# Side-chain changes in a nanobody against a Pseudomonas 3'-5' exonuclease

The site on this Pseudomonas 3'-5' exonuclease posed a mixed chemical problem: aromatic rings lay among small polar side chains and charges of both signs. A binder had to cover the nonpolar surfaces without stranding the polar groups.

Target sequence: MSKPRAEVAIDLETLSTSPAAKLLSIGAVAVCAATGQTIKFYTATSVASQPVRKTDASTLDWWSTQSPDARKAFDYAHSDECPTLAEGLTQLTDWLGKLGETHDVHVWGNGADFDIGILNHAYKEISPFVPWYFRNVRDMRTLYDITKRFGLEIKVPRVGTHHNALDDAQFQADVIMESLRQLDDLASQLRAADALAAELVGSA

Starting nanobody: EVQLVESGGGLVQAGGSLRLFCAASGFTFSDYDMAWLRQAPGKRREWVALIKDTGTTSYADSVKDRFTISRDNAKNTVSLQMNSLKPEDTAIYFCAREVRKRYDLWGQGTQVTVSS

Structure prediction before any mutation:
Amino acid sequence: MSKPRAEVAIDLETLSTSPAAKLLSIGAVAVCAATGQTIKFYTATSVASQPVRKTDASTLDWWSTQSPDARKAFDYAHSDECPTLAEGLTQLTDWLGKLGETHDVHVWGNGADFDIGILNHAYKEISPFVPWYFRNVRDMRTLYDITKRFGLEIKVPRVGTHHNALDDAQFQADVIMESLRQLDDLASQLRAADALAAELVGSA
Amino acid sequence: EVQLVESGGGLVQAGGSLRLFCAASGFTFSDYDMAWLRQAPGKRREWVALIKDTGTTSYADSVKDRFTISRDNAKNTVSLQMNSLKPEDTAIYFCAREVRKRYDLWGQGTQVTVSS
């Protein structure tokens, strides 16, 4: 029996837009379309453990303009209590691996060139492999483009704090699920129309 | 040229209202998130409000329920409606384009002064 799919929305907080960016946190939300079940993952990654990864002055400036509440991930990533990058990536690997025992895992970035690209680069520091199959990488920007072109209005509530990796990942997962729901509905409508058309031709 | 130009600043009494405008040119405005920031005398520039390309908005706690950010993609403008103004809202207000947690384009700023 084939495993049901799990769509895993991944969102990063970083100090650069480079593939070599320092990571501050990793948020991920896995959703199963068949059951609607969700499972969440979050870790921070210490800046001190990433001495050679890139920081952009413009991104630091951006963080400096944020309120104390919005800066929580930034502040924690500079603390002595924060896990290392290697520890955080290992935790993500374990979480995805456990999910992969029961599901066919597909990972999504917003865009994939950013979130998944940075993770691919960061994983080279601990492993020759990433914990996902390369053909199962998905891109929120492609989904947005397709749904827009087909005239679908994807409206989901945004809950939680903007610029929080887990809350942003949750929003992205909700967009994926609503998009799939609307696309499934369209497909059902098309099958019904085809069946009606075939009946009309057959009775003429 | 790629640019942002703010307008609508001025002097207003506490409790009053003011509407700021930011005109964008030289880029596909509807594809970008836009923010308002402000800098009070002697203080660091701080984020005030964000409106995403999708229309979703967010606000700093200090202005929540008093300020409303909006965009008009047909006119390439973003605006900030500021109600119930307080003396601590006195600042130079800047419009900025946000890309992946970076402000890569700034306006020159417009002064808002709230008298007690």
């Amino acid at each position: 029996m084939s495993k049901p799919r799990a769509e895993v929305a991944i969102d990063l907080e970083t100090l650069s837009t480079s593939p070599a960016a320092k990571l501050l946190s990793i948020g991920a939300v896995a959703v199963c379309a068949a059951t609607g079940q969700t499972i969440k993952f979050y870790t921070a990654t210490s800046v001190a453990s990433q001495p050679v990864r890139k920081t952009d002055a413009s991104t630091l400036d951006w963080w400096s303009t944020q309120s104390p509440d919005a800066r929580k991930a930034f502040d924690y990533a500079h603390s002595d209590e924060c896990p290392t990058l290697a520890e955080g990536l290992t935790q993500l690997t374990d979480w995805l691996g456990k999910l992969g025992e029961t599901h066919d895992v597909h990972v999504w970035g917003n865009g994939a060139d950013f979130d998944i690209g940075i993770l691919n680069h960061a994983y080279k520091e601990i492993s020759p492999f990433v914990p996902w199959y390369f053909r199962n990488v998905r891109d929120m920007r492609t989904l947005y483009d397709i749904t827009k072109r087909f005239g679908l209005e994807i409206k989901v509530p945004r809950v939680g704090t903007h610029h929080n990796a887990l809350d942003d990942a949750q929003f992205q997962a909700d967009v994926i699920m609503e998009s799939l729901r609307q696309l499934d509905d369209l497909a059902s409508q098309l099958r019904a129309a085809d069946a009606l058309a075939a009946e009309l031709v057959g009775s003429a | 040229e790629v640019q942002l130009v703010e307008s609508g600043g001025g002097l207003v009494q506490a409790g009053g209202s003011l509407r700021l405008f930011c005109a964008a040119s030289g880029f596909t405005f509807s594809d970008y998130d836009m923010a308002w920031l402000r800098q009070a005398p002697g203080k660091r520039r701080e984020w005030v409000a964000l409106i995403k390309d999708t229309g979703t908005t967010s606000y700093a706690d200090s202005v929540k329920d008093r300020f409303t950010i909006s965009r008009d993609n047909a006119k390439n403008t973003v605006s900030l409606q500021m109600n119930s103004l307080k003396p601590e809202d006195t600042a130079i207000y800047f419009c900025a384009r946000e890309v992946r947690k970076r402000y890569d384009l700034w306006g020159q700023g417009t002064q808002v002064t709230v008298s007690s």

All structures and outcomes were computed, with no experimental confirmation. Residues are numbered sequentially along each chain, without an antibody numbering scheme. Mutations were made in the binder, and each variant was compared with the parent sequence, the best design up to that point.

## 1. R102H

Modelling R102→H suggested poorer binding. In CDR3, the arginine had packed against helical target S58, and histidine reached target T17 and T59 as well. Binder T56 lost contact with target R158, but the contacts gave no clear reason for the decline.

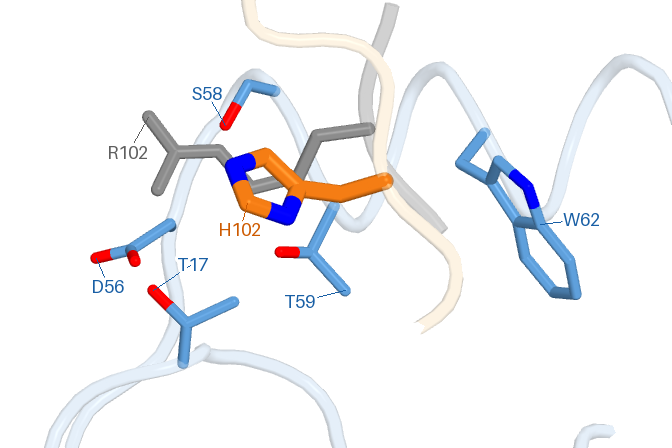
R102→H beside target T17, S58 and T59, with the old side chain gray, the new one orange and target residues blue. Dashes in these pictures mark polar contacts in a single prediction; the text goes by what most predictions agree on, which may be fewer bonds.

## 2. Y103I

Following Y103→I, predicted binding was about the same. This CDR3 tyrosine had packed on target W62 and T65 and hydrogen-bonded to T65 and Q66; isoleucine kept only the W62 contact. Binder R100 lost its salt bridge to target D113, while new packing of binder W47 on target Q66 and H163 may have compensated. The parent was retained.

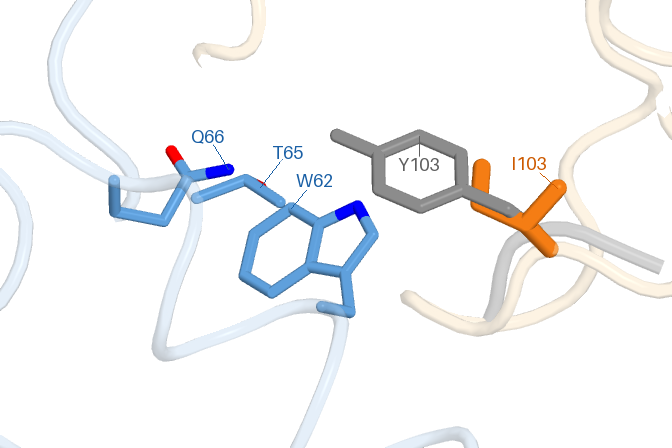
Y103→I with target W62, T65 and Q66.

## 3. Y103E

Y103→E was predicted to make a far worse binder. No reliable bound arrangement emerged, so contacts could not be compared. A carboxylate is costly to strip of water and probably suited the surface of target W62 poorly.

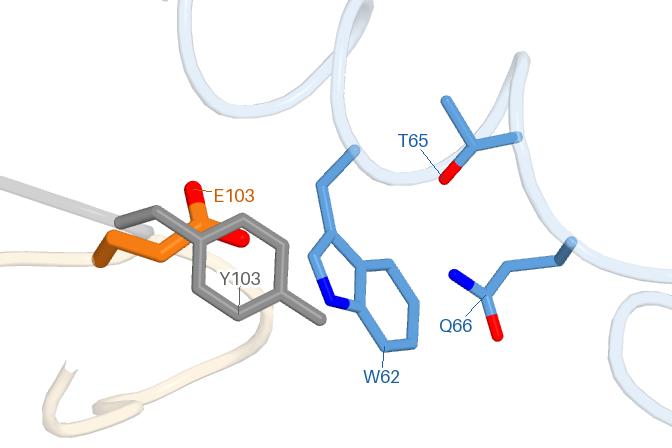
Y103→E with target W62, T65 and Q66.

## 4. K52E

Carrying K52→E, the binder was expected to attach more firmly. The CDR2 lysine had only grazed target loop residues R158 and H162, whereas glutamate formed a salt bridge with R158. Opposing the arginine's charge likely explained the gain, although binder K101 also acquired a hydrogen bond to target H163. This variant became the parent sequence.

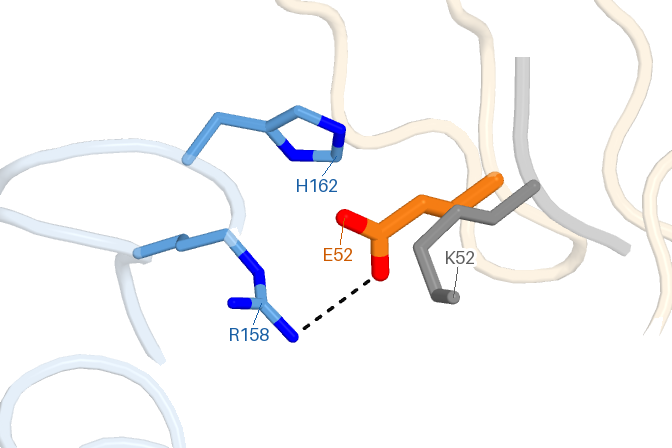
K52→E with target R158 and H162.

## 5. E52Y/T56S/Y103E

The predicted interaction with the E52→Y/T56→S/Y103→E variant suffered badly. The model could not place it with confidence. The mutations removed the glutamate paired with target R158 and trimmed a threonine that packed on it, but Y103→E had been comparably damaging alone and may have sufficed.

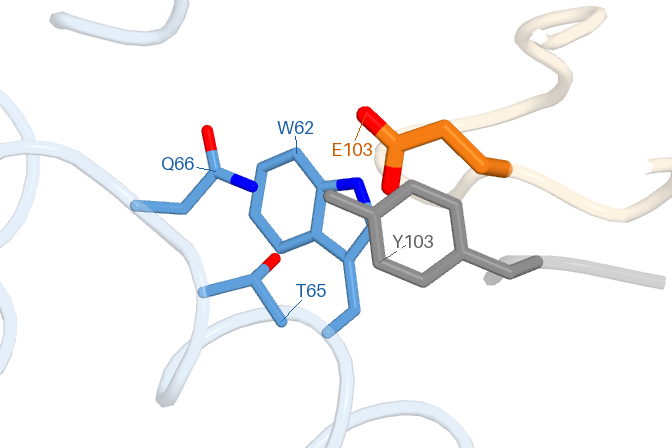
Y103→E from this variant, with target W62, T65 and Q66.

## 6. M34I/L50V/K101I

With M34→I/L50→V/K101→I, the binder's computed hold was tighter. Position 34, in CDR1, made no persistent target contact before or after, and the shorter side chain at CDR2 position 50 drew back from target H162.

In CDR3, K101 had formed a salt bridge with target E13, a hydrogen bond to H163 and packing on W62. Isoleucine instead lay against target T14, S16, T17, T59 and W62, with a backbone hydrogen bond to T59. No single mutation could be credited, and all three entered the parent sequence.

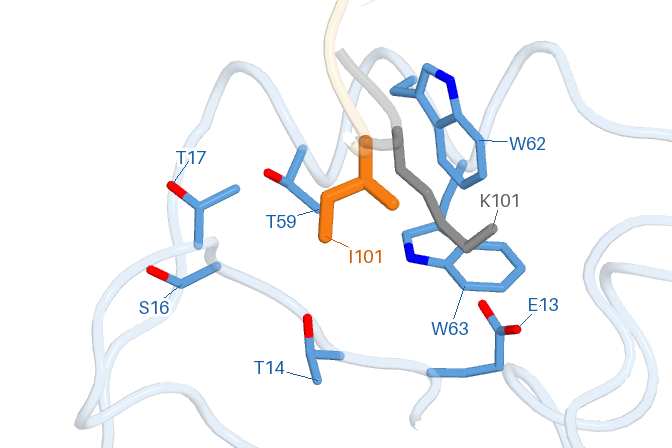
K101→I with target E13, T14, S16, T17, T59 and W62.

## 7. Y103V

Modelling Y103→V indicated weaker binding. Valine lacked the tyrosine's hydrogen bonds and scarcely reached target W62. Binder E98 also stopped packing on W62, and binder I101 on target S16. Since isoleucine had been tolerated in an earlier parent, valine was probably too short to cover the tryptophan.

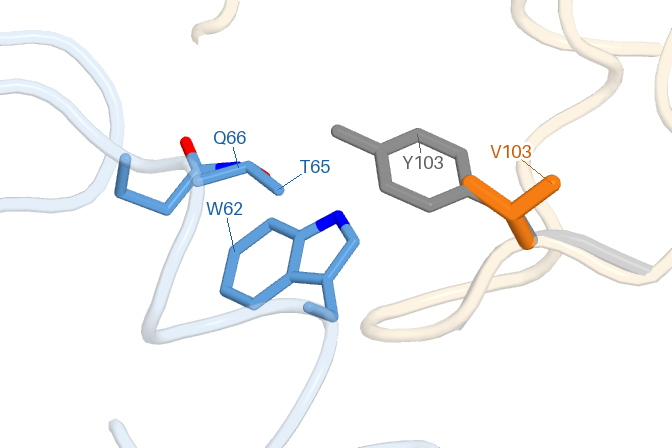
Y103→V with target W62, T65 and Q66.

## 8. Y103W

After Y103→W, predicted binding was essentially unaltered. Tryptophan preserved the packing on target W62 and the hydrogen bond to T65, but not the bond to Q66, and binder I101 lost contact with target T14. Covering W62 appeared to matter more than keeping every hydrogen bond. Tyrosine stayed.

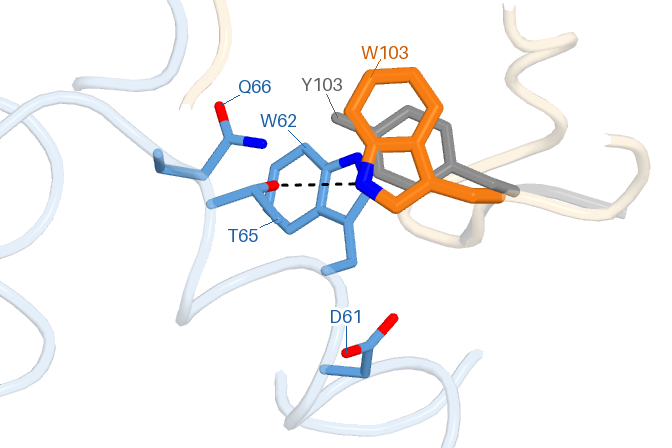
Y103→W with target W62, T65 and Q66.

## 9. T56Q

T56→Q was predicted to be a roughly neutral change. Both side chains at this CDR2 position packed on helical target F171. Binder W47 gained packing on target H162, and binder S58 a hydrogen bond to target R158, without evident benefit. The mutation was not kept.

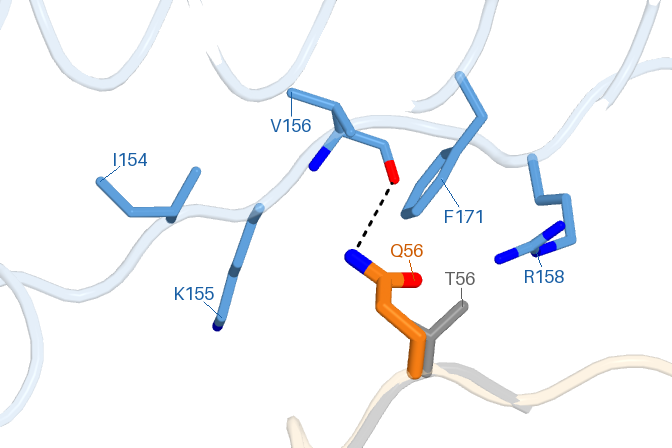
T56→Q with target R158 and F171.

## 10. I101K

Carrying I101→K, the binder was expected to attach about as firmly. Lysine gave up packing on target T14, S16, T17 and T59, but restored the E13 salt bridge, touched W62 and F114, and kept the backbone bond to T59. The site apparently accepted either ion pairing or nonpolar packing, so isoleucine alone was unlikely to explain the gain in variant 6. I101 remained.

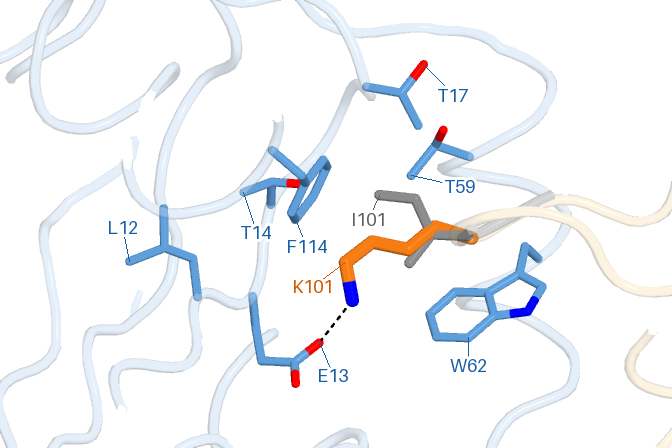
I101→K with target E13, T14, T17, T59, W62 and F114.

## 11. D53E/S58T/E98S

The modelled interaction with the D53→E/S58→T/E98→S variant deteriorated sharply. Lengthening CDR2 residue D53 broke its salt bridge with target R141. In CDR3, E98 had packed on and hydrogen-bonded to target W62, which serine hardly reached. Binder position 58 still packed on target H162, making the other two mutations the likelier causes, though neither was tested alone.

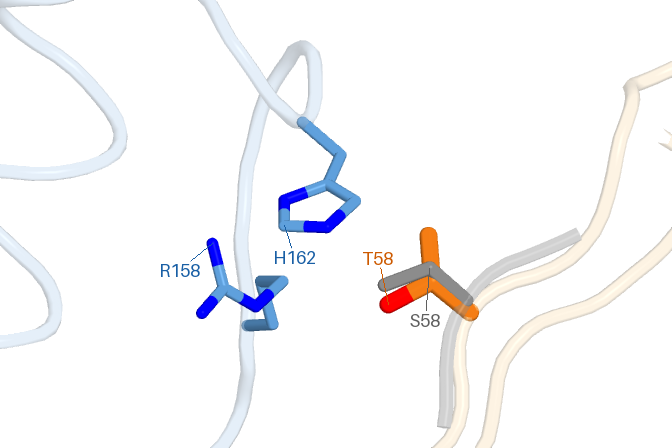
S58→T from this variant, with target R158 and H162.

## 12. V50Y/I101W/Y103V

With V50→Y/I101→W/Y103→V, the predicted hold was much looser. No trustworthy complex was obtained. Large rings may have crowded target H162 and the surface around T59 and W62, while Y103→V had already been unfavorable by itself.

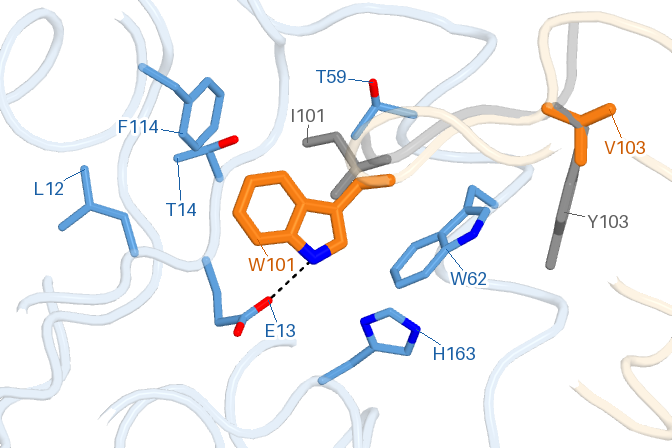
I101→W/Y103→V with target T14, T59, W62 and F114.

## 13. E52Y

Modelling E52→Y pointed to poorer binding. Tyrosine exchanged the salt bridge with target R158 for packing and a hydrogen bond with H162. Together with the result for lysine, this suggested that position 52 was best served by a negative charge.

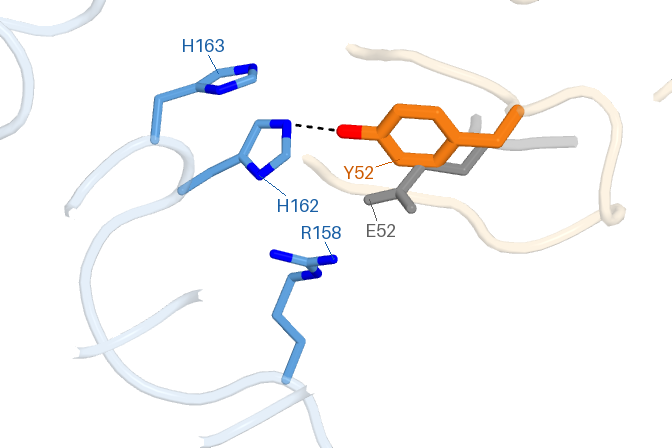
E52→Y with target R158, H162 and H163.

## 14. E98L/R100S/I101A

Following E98→L/R100→S/I101→A, predicted binding fell steeply. The bound geometry was too uncertain to assign contacts. In the parent, R100 had formed a salt bridge with target D113, bonded to the N110 backbone and packed on T17 and F114. Shortening it and I101, while removing the carboxylate that bonded to target W62, probably stripped CDR3 of much of its grip.

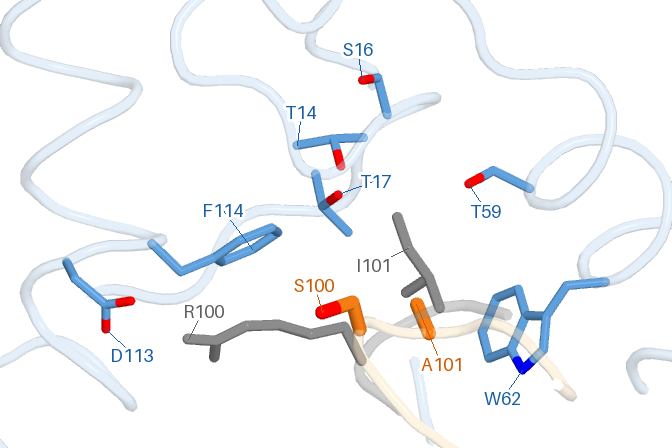
R100→S/I101→A laid onto the earlier design's pose, with target T17, T59, W62, D113 and F114.

## 15. T56Y/S58T/R102M

T56→Y/S58→T/R102→M was predicted to leave binding about level. Y56 kept the packing on target F171 and added hydrogen bonds to the backbone of target I154 and V156. Binder T58 engaged target R158 as well as H162, and M102 packed on target S58 as arginine had. The extra contacts brought no net gain, and the parent stood.

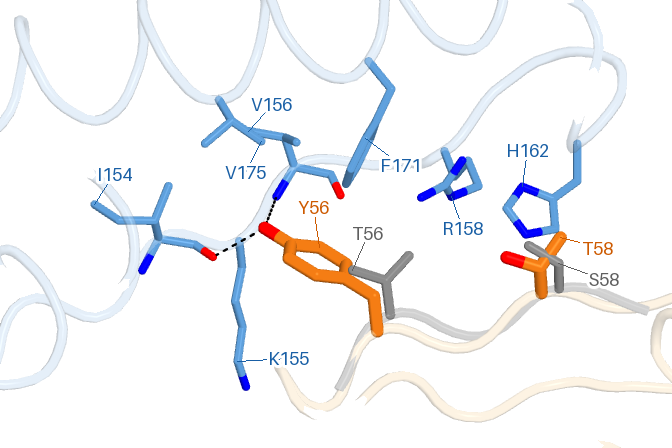
T56→Y/S58→T with target I154, V156, R158, H162 and F171.

## 16. T54L

Carrying T54→L, the binder was expected to attach with similar firmness. Leucine packed on helical target Y144, as the CDR2 threonine had. Binder R100 no longer lay close to the like-charged target R141, and the W47 and S58 contacts of variant 9 reappeared, again without clear benefit. Threonine was retained.

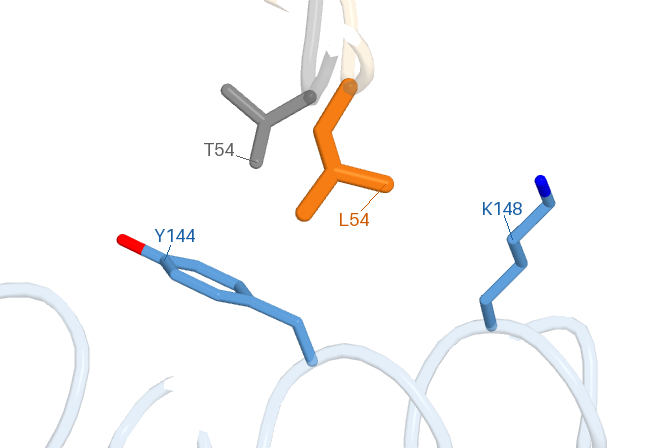
T54→L with target Y144 and K148.

## 17. R102Y

The predicted interaction with the R102→Y variant benefited. Tyrosine kept the packing on target S58 and extended it to T17. A broad ring may have suited these small side chains, but histidine had also reached both and fared worse, so the contacts did not fully explain the gain. The accompanying contacts of binder W47 with target H162 and binder S58 with target R158 had also arisen in neutral variants. The mutation was kept.

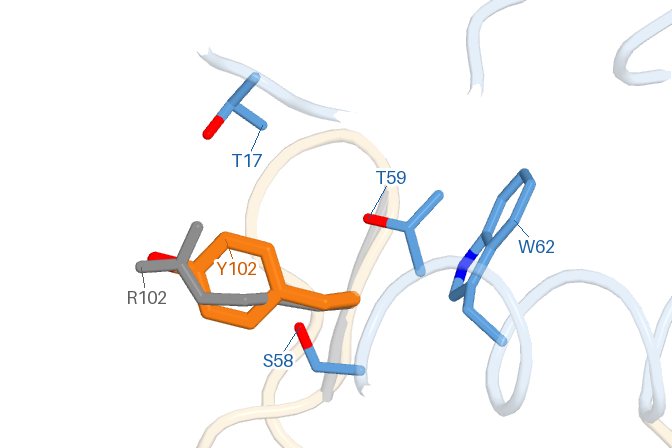
R102→Y with target T17, S58, T59 and W62.

## What the predictions favored

The best design carried M34→I/L50→V/K52→E/K101→I/R102→Y. It had a confidently modelled interface and was predicted to bind far better than the starting nanobody.

Final sequence: EVQLVESGGGLVQAGGSLRLFCAASGFTFSDYDIAWLRQAPGKRREWVAVIEDTGTTSYADSVKDRFTISRDNAKNTVSLQMNSLKPEDTAIYFCAREVRIYYDLWGQGTQVTVSS

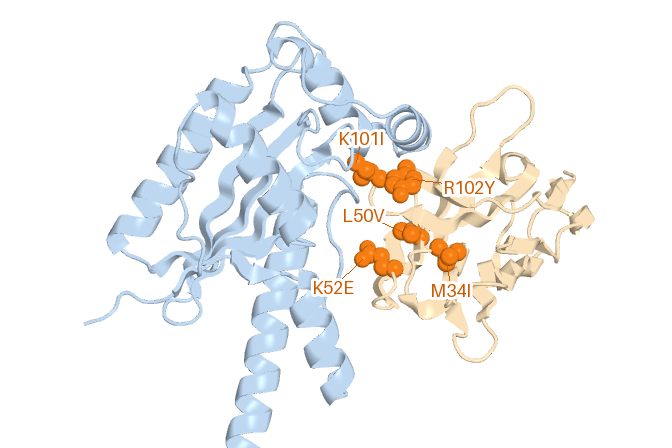
The final complex, with the target pale blue, the binder pale orange and side chains differing from the start as orange spheres.

The predictions favored a CDR3 gathered around target W62. Binder position 103 needed a sizeable uncharged side chain, with tyrosine, tryptophan and isoleucine accepted. Position 101 took isoleucine or lysine, and tyrosine did best at 102. E98, bonded to target W62, and R100, paired with target D113, appeared worth preserving, although they were changed only in combinations. Framework residues L37 and W47 supported this region through target T65.

In CDR2, the predictions favored glutamate at 52 facing target R158 and, less certainly, aspartate at 53 facing target R141. Positions 54 and 56, on target Y144 and F171, tolerated larger side chains without gain. The changes to avoid were glutamate or valine at 103, histidine at 102, loss of the acid at 52, and replacement of several CDR3 contact residues at once.